# Designing a minibinder for a Staphylococcus YolD-like protein

The target is a YolD-like family protein from Staphylococcus.

Target sequence: MQHYPNNSKRFNQYIIDQNKITRPVLSDDQLAELNIRLHEALQYAQPVEVKFYNNGFVDSVRLTIYRIDAINYEIDGYVYNQQQRQKISIFDILDIVLLP

Starting binder: DEERLRRLETRFLFRMVRFYRRRKLSDEEIEKLKDIIKEAVEELKEILENSGRNPKEAYAKIRESLRKKLKELGFEDELELVFKYIIVLVLIQ

Here is the predicted structure of the unmutated complex.
């Protein structure tokens, strides 16, 4: 609504910056669960929803993961229903959920 | 076979992530380790392609070079993990 925030780009950026979080730290148990789910997703080419840290916010994307780049610590996937590839750093992954 | 190697790759990849977190490595330290690992993988692949040489001596040379680099960074205790990861990466490629 136009009455509440100043519509200038500077005010919008200020609100965004105030709501940023730091990268969450996963427990060893959470990392073990990611390992299992990533292996299953890759082995069966099963679509997943990946929850990940992105520049101060938690985002999610639906992917079919086709490759792990173990040198760069990244997953490579195709975005669901799009002809678009996406790379996500493993250090940014917070959760992987296998989709039916 | 290939499926078994992919499972090992995933397992050791997450062991590396856990090492980085437990030792609280900075992004800069992680990038240095990535470069060290990449160089070691390339060197080991080249040696294996030249199979007429003594691969056991080559493995030992690469392992010792890795040990010195890890010691300089303060991560000598993780030598076995990092070396096994390098071996897995070579076998997958």
């Amino acid at each position: 609504m136009q009455h509440y925030p100043n519509n200038s780009k500077r005010f919008n950026q200020y609100i965004i910056d105030q709501n940023k979080i730091t990268r969450p730290v996963l427990s060893d148990d959470q990392l073990a669960e990611l390992n299992i789910r990533l292996h299953e997703a890759l082995q069966y080419a099963q679509p997943v929803e990946v929850k990940f840290y992105n520049n101060g916010f938690v985002d999610s994307v639906r992917l079919t993961i086709y490759r792990i780049d173990a040198i760069n610590y990244e997953i490579d996937g195709y975005v669901y229903n799009q002809q678009q590839r996406q790379k996500i750093s493993i250090f940014d992954i917070l959760d992987i959920v296998l989709l039916p | 076979d290939e499926e078994r190697l992919r499972r090992l790759e995933t397992r050791f990849l997450f062991r590396m992530v856990r090492f980085y977190r437990r030792r609280k490595l900075s992004d800069e330290e992680i990038e240095k380790l990535k470069d060290i690992i990449k160089e070691a993988v390339e060197e080991l692949k080249e040696i294996l392609e030249n199979s007429g040489r003594n691969p056991k001596e080559a493995y030992a040379k690469i392992r010792e070079s890795l040990r010195k680099k890890l010691k300089e960074l303060g991560f000598e205790d993780e030598l076995e993990l990092v070396f096994k990861y390098i071996i897995v990466l070579v076998l997958i490629q």

All structures and binding effects here are computed, not measured.

## Binder helices 1 and 4

Does F14S, in helix 1, strengthen the binder's hold on the target?

Prediction: No, modelled binding is far weaker than for the incumbent, the best design so far and here the starting one. Binder F14 rests against target L34, N35, L38 and I90. Small, polar serine probably cannot cover this mostly hydrophobic patch, and the variant finds no reliable placement.

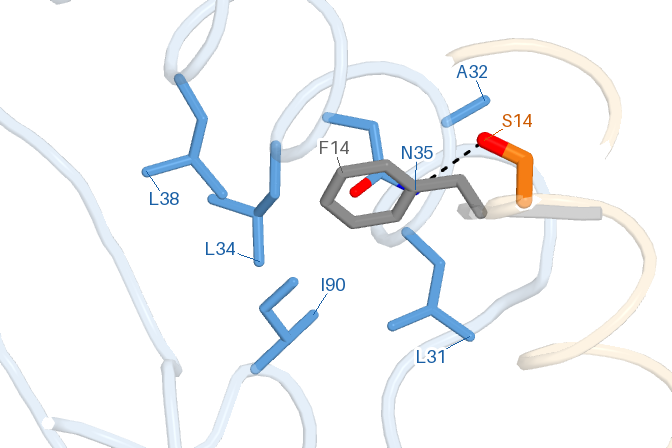
F14S beside target L34, N35, L38 and I90, with the old side chain gray, the new one orange and target residues blue. In every panel, a dashed line is a polar contact in that particular model; a bond that most other predictions lack is treated as absent in the text.

Does the helix 4 variant Y85I hold the target more tightly?

Prediction: Seemingly not; its computed grip loosens sharply. Binder Y85 hydrogen-bonds to the backbone of target A70 and leans on target Y73. Isoleucine has neither hydroxyl nor ring, which may be why the variant's docking becomes uncertain.

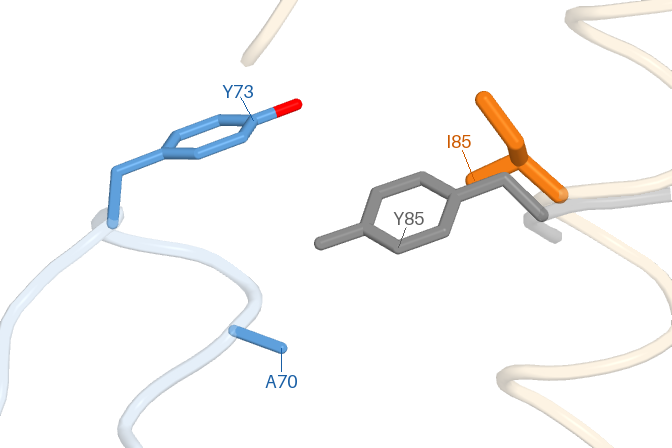
Y85I, laid onto the earlier design's pose, near target A70 and Y73.

Is there any binding benefit from R18Y, in helix 1?

Prediction: None; it is an expected liability. Binder R18 lies against target D28, whereas the variant has no dependable bound position. A positive side chain plausibly suits that acidic neighbor better than a neutral ring.

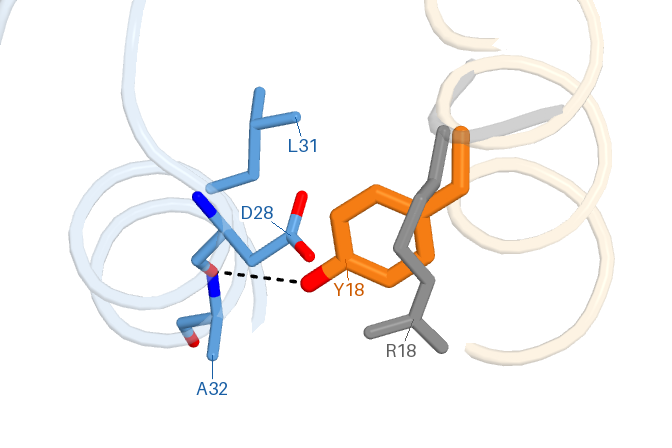
R18Y with target D28, L31 and A32.

Suppose helix 1 takes R21E. Would that be an upgrade for binding?

Prediction: No, a modelled downgrade. Binder R21 touches target L26 and L31 and hydrogen-bonds to the backbone of target F91. Shorter, negative glutamate probably cannot replace these contacts, though the variant's structure is too uncertain to tell.

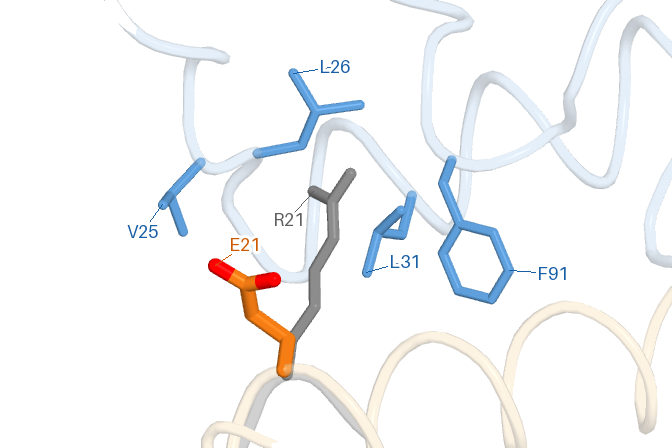
R21E among target V25, L26, L31 and F91.

How does V17T, in helix 1, affect affinity for the target?

Prediction: Computed affinity falls steeply. Binder V17 meets target F91, and with threonine no convincing complex emerges. The two side chains are similar in shape, so the likely problem is a hydroxyl in a hydrophobic spot.

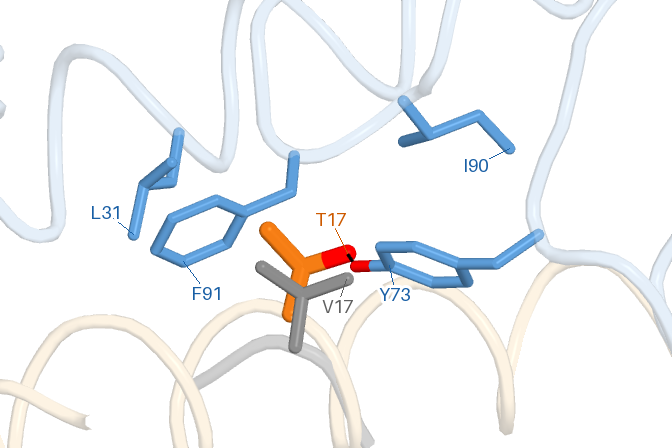
V17T with target L31, Y73, I90 and F91.

Does the neighboring mutation M16F strengthen the binder's hold?

Prediction: No, expected binding gets much weaker. Binder M16 sits against target Y73, and the variant cannot be placed reliably. Flexible methionine may fit where a rigid ring cannot. The starting design remains the incumbent.

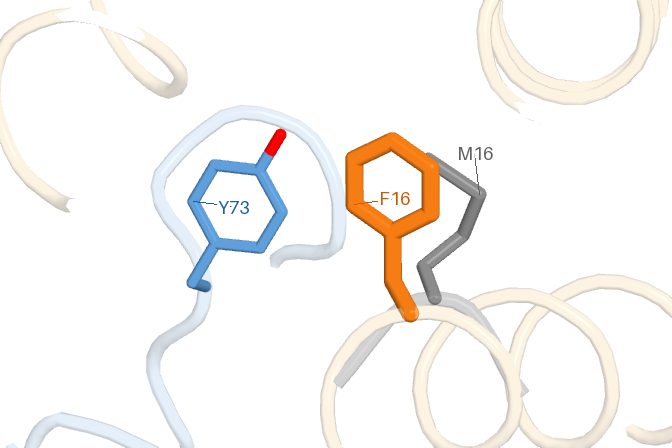
M16F beside target Y73.

Does the helix 4 variant L89I grip the target more tightly?

Prediction: Seemingly yes, by a large computed margin. Binder L89 only grazes target A70 and I71, while isoleucine settles against both, perhaps because branching nearer the backbone suits this loop. Binder T10 also gains contact with target H39, and binder Y85 with target A70, while binder R18 leaves target D28. L89I is carried forward.

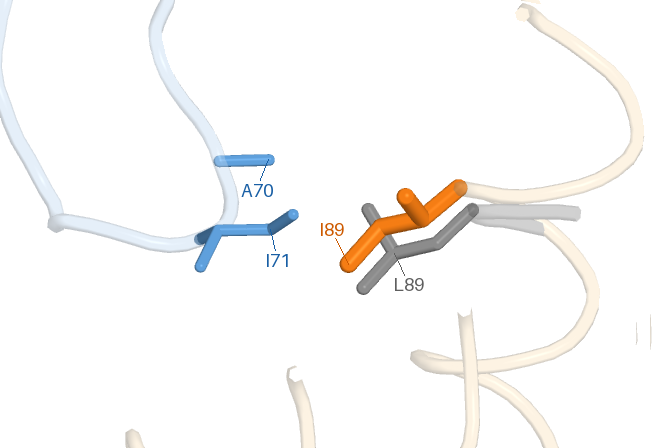
L89I beside target A70 and I71.

## The start of helix 1, and helix 4

Does R7A, early in helix 1, bring any binding benefit?

Prediction: No benefit and no harm are expected. Binder R7 rests on target H39, which alanine hardly reaches, so that contact appears dispensable. The L89I design stays the incumbent.

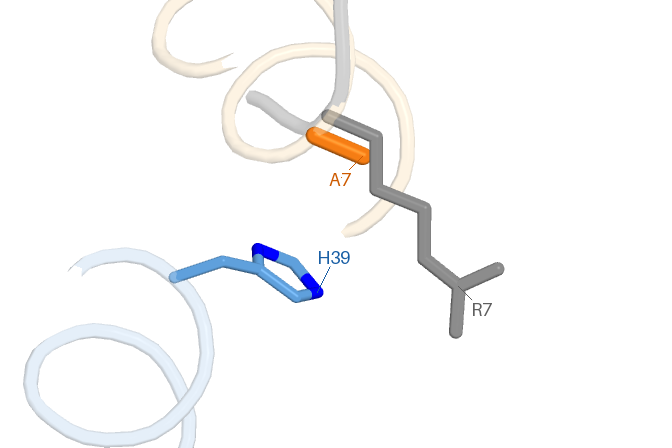
R7A beside target H39.

Suppose I89A goes into helix 4. Is that an upgrade?

Prediction: No, a large modelled downgrade. Binder I89 engages target A70 and I71, but alanine merely brushes A70. Binder V41 picks up contact with target I71, apparently too little to replace the missing hydrophobic bulk.

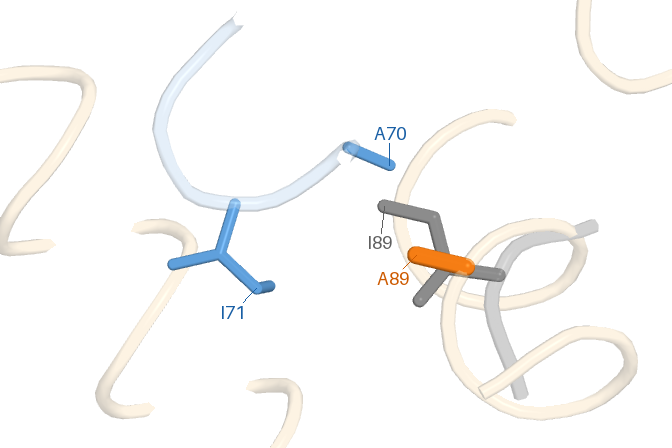
I89A with target A70 and I71.

What does E3Y, at the start of helix 1, do to affinity?

Prediction: There is no discernible effect on computed affinity. Binder E3 touches target Q43; tyrosine keeps that contact and adds target H39, while binder T10 loses a hydrogen bond to target N35. These changes may cancel, or may each matter little. The mutation is not kept.

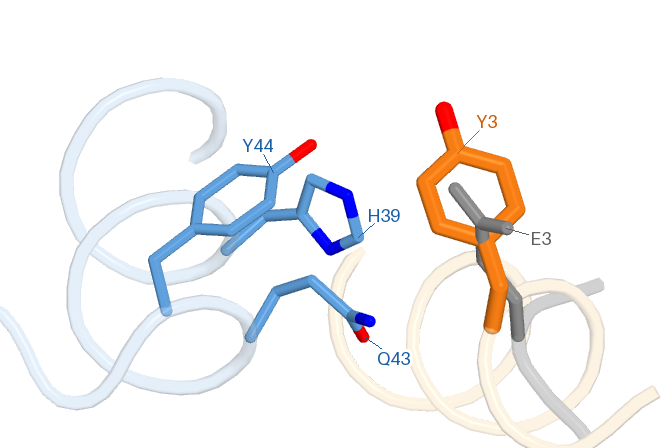
E3Y near target H39, Q43 and Y44.

Does Y85R, in helix 4, strengthen the hold on the target?

Prediction: No, modelled binding gets far weaker. Binder Y85 now lies against target A70 and Y73 and still bonds to the A70 backbone; with arginine, the complex is poorly defined. Since isoleucine also fares badly, the site seems to favor a ring and a hydrogen-bond donor together.

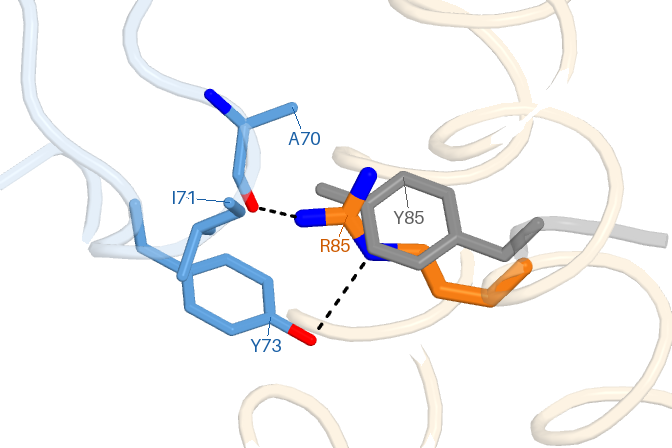
Y85R with target A70, I71 and Y73.

Does the helix 4 variant I89V hold on more tightly?

Prediction: Seemingly not; its expected grip loosens. Valine keeps isoleucine's contact with target A70 but loses target I71, which binder V41 touches instead. The penalty is smaller than alanine's, and with leucine's showing it suggests that both size and branching matter. Isoleucine stays.

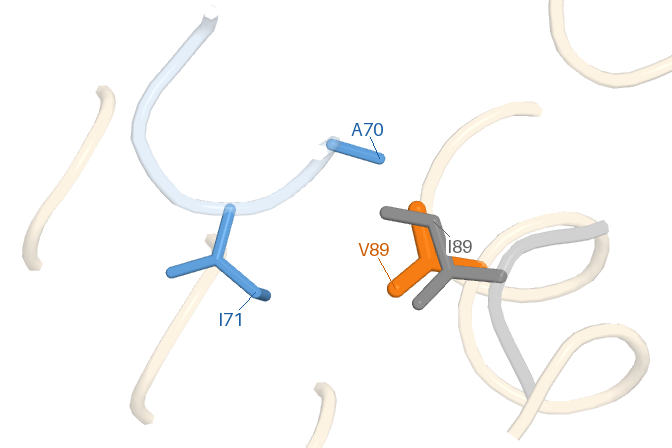
I89V beside target A70 and I71.

## Binder helices 2 and 1

Is there any binding benefit from K34Y, in helix 2?

Prediction: None; it is a serious computed liability. Binder K34 runs alongside target N72 and Y73, and the variant has no trustworthy docked arrangement. A broad, stiff ring may be unable to follow the path of slender, positive lysine.

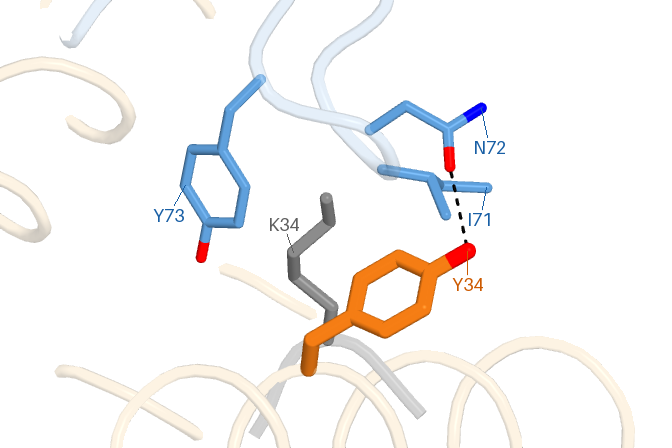
K34Y near target I71, N72 and Y73.

Suppose helix 2 takes I37A. Would binding improve?

Prediction: No, a steep downgrade is expected. Binder I37 only skims target Y73, alanine makes no lasting target contact, and binder R18 regains target D28. These contacts do not explain so large a loss; isoleucine may help support the binder's own fold.

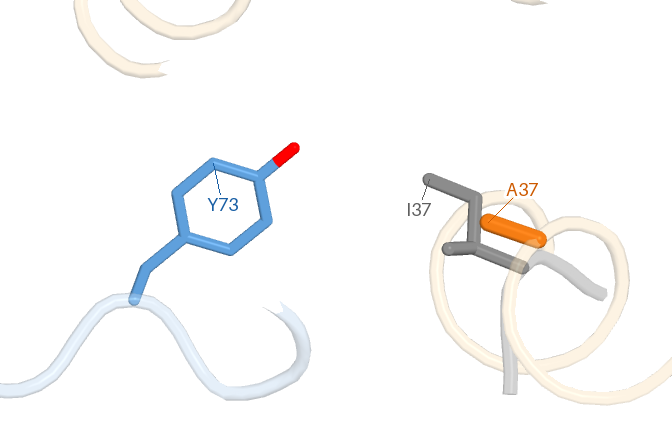
I37A beside target Y73.

How does R7S, in helix 1, affect affinity?

Prediction: Modelled affinity is essentially unchanged. Serine, like alanine, gives up most of binder R7's contact with target H39, again suggesting that this position contributes little. The incumbent still carries only L89I.

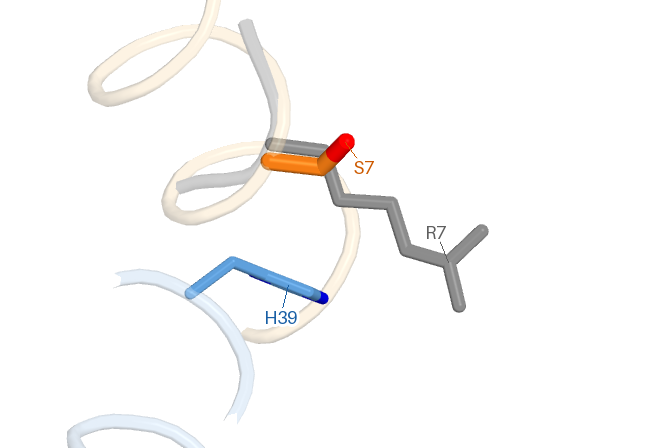
R7S beside target H39.

Does Y20R, late in helix 1, strengthen the binder's hold?

Prediction: Yes, it strengthens computed binding. Binder Y20 hydrogen-bonds to target Y73 and touches both that ring and target F91. Arginine keeps only F91 and approaches target R23, a like charge, so its own contacts do not explain the gain.

The benefit may come from the surrounding fit: binder V17, R18 and I30 gain contacts with target I90, L31 and Y73, respectively, although binder L13 loses target Y73. The incumbent becomes Y20R/L89I.

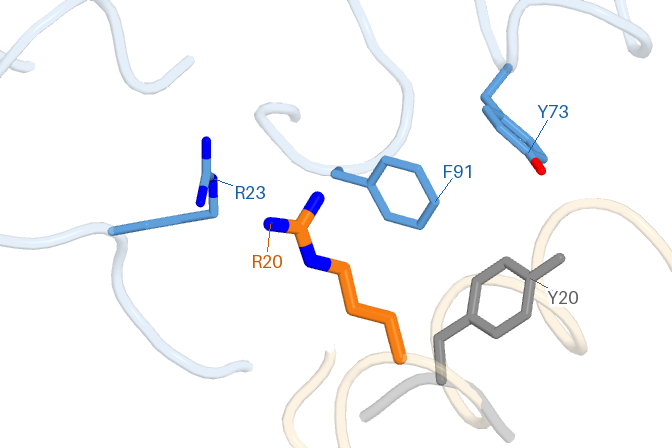
Y20R with target R23, Y73 and F91.

Does the helix 1 variant R21Q hold the target more tightly?

Prediction: Seemingly not; its modelled grip stays similar. In this incumbent, binder R21 touches target V25, hydrogen-bonds to the backbone of target L26 and forms a salt bridge with target D28. Glutamine retains all but the bridge, which binder R22 takes up. Binder R11 gains a backbone hydrogen bond with target N35, while binder F14 loses target L31 and I90.

Given the earlier R21E result, donating a hydrogen bond or avoiding negative charge may matter more here than being positive. R21 stays.

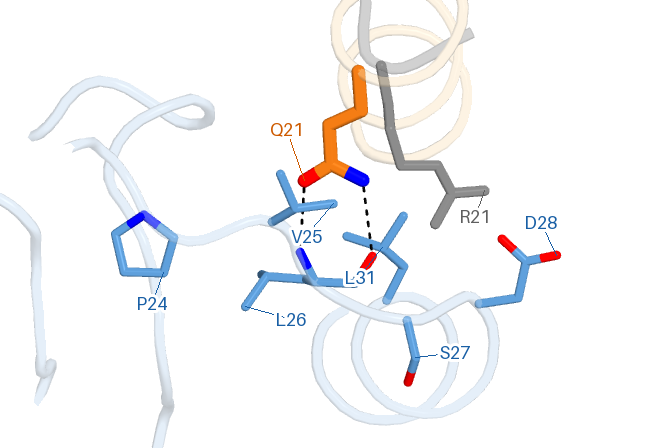
R21Q near target V25, L26, D28 and L31.

Does K34R, in helix 2, offer any binding benefit?

Prediction: Yes, a benefit is expected. Arginine preserves binder K34's contacts with target I71, N72 and Y73, including a backbone hydrogen bond with Y73, and adds a hydrogen bond to target N72. Binder V41 also reaches target I71. Unlike tyrosine, arginine stays flexible and positive, and its extra donors probably help. The incumbent becomes Y20R/K34R/L89I.

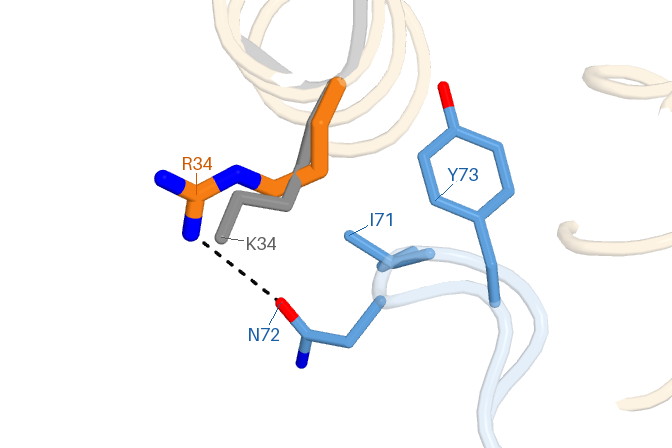
K34R with target I71, N72 and Y73.

Suppose V17L goes into helix 1. Is that an upgrade for binding?

Prediction: No, a large computed downgrade. Leucine touches the same target residues as valine: L31, I90 and F91. However, salt bridges from binder R18 to target D28 and from binder D27 to target R23 disappear, as does binder V41's contact with target I71. The larger side chain may push the surfaces out of alignment, and it is not kept.

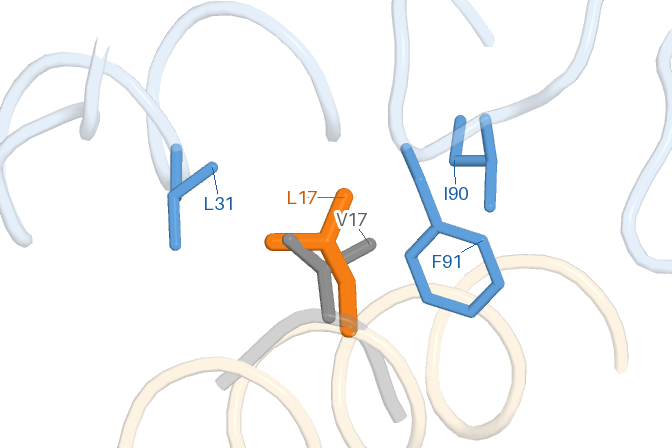
V17L among target L31, I90 and F91.

## The whole interface

The best design overall is Y20R/K34R/L89I, predicted to bind far better than the starting binder, with a confidently modelled interface.

Final sequence: DEERLRRLETRFLFRMVRFRRRRKLSDEEIEKLRDIIKEAVEELKEILENSGRNPKEAYAKIRESLRKKLKELGFEDELELVFKYIIVIVLIQ

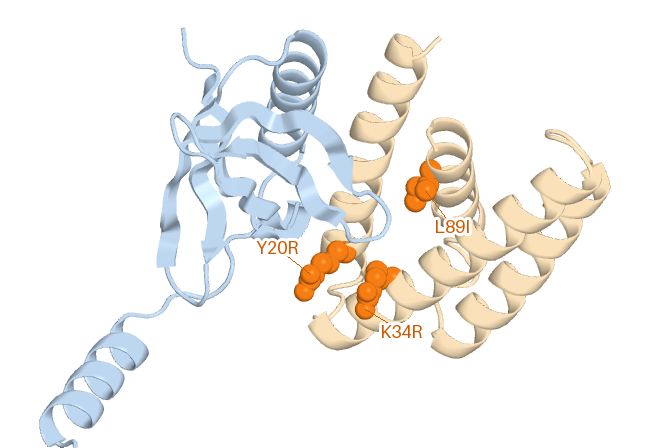
The final complex, with the target pale blue, the binder pale orange and the Y20R/K34R/L89I side chains as orange spheres.

The predictions favor a binder that fits two target regions closely. Against the hydrophobic surface of target L31, L34, L38, I90 and F91, they favor a large aromatic at binder position 14 and a compact, nonpolar valine at 17. Along target A70 to Y73, they favor tyrosine at binder position 85, isoleucine at 89 and a flexible hydrogen-bond donor at 34, where arginine beats lysine. Binder M16 and I37 also appear worth keeping.

Near target R23 to D28, the predictions favor arginine over tyrosine at binder positions 18 and 20, and either arginine or glutamine at 21. Binder positions 3 and 7 tolerate the mutations tried, without gain.

The binder changes they discourage are shrinking positions 14, 37 or 89, adding polarity or bulk at 17, replacing Y85, introducing rings at 16, 18 or 34, and placing a negative charge at 21.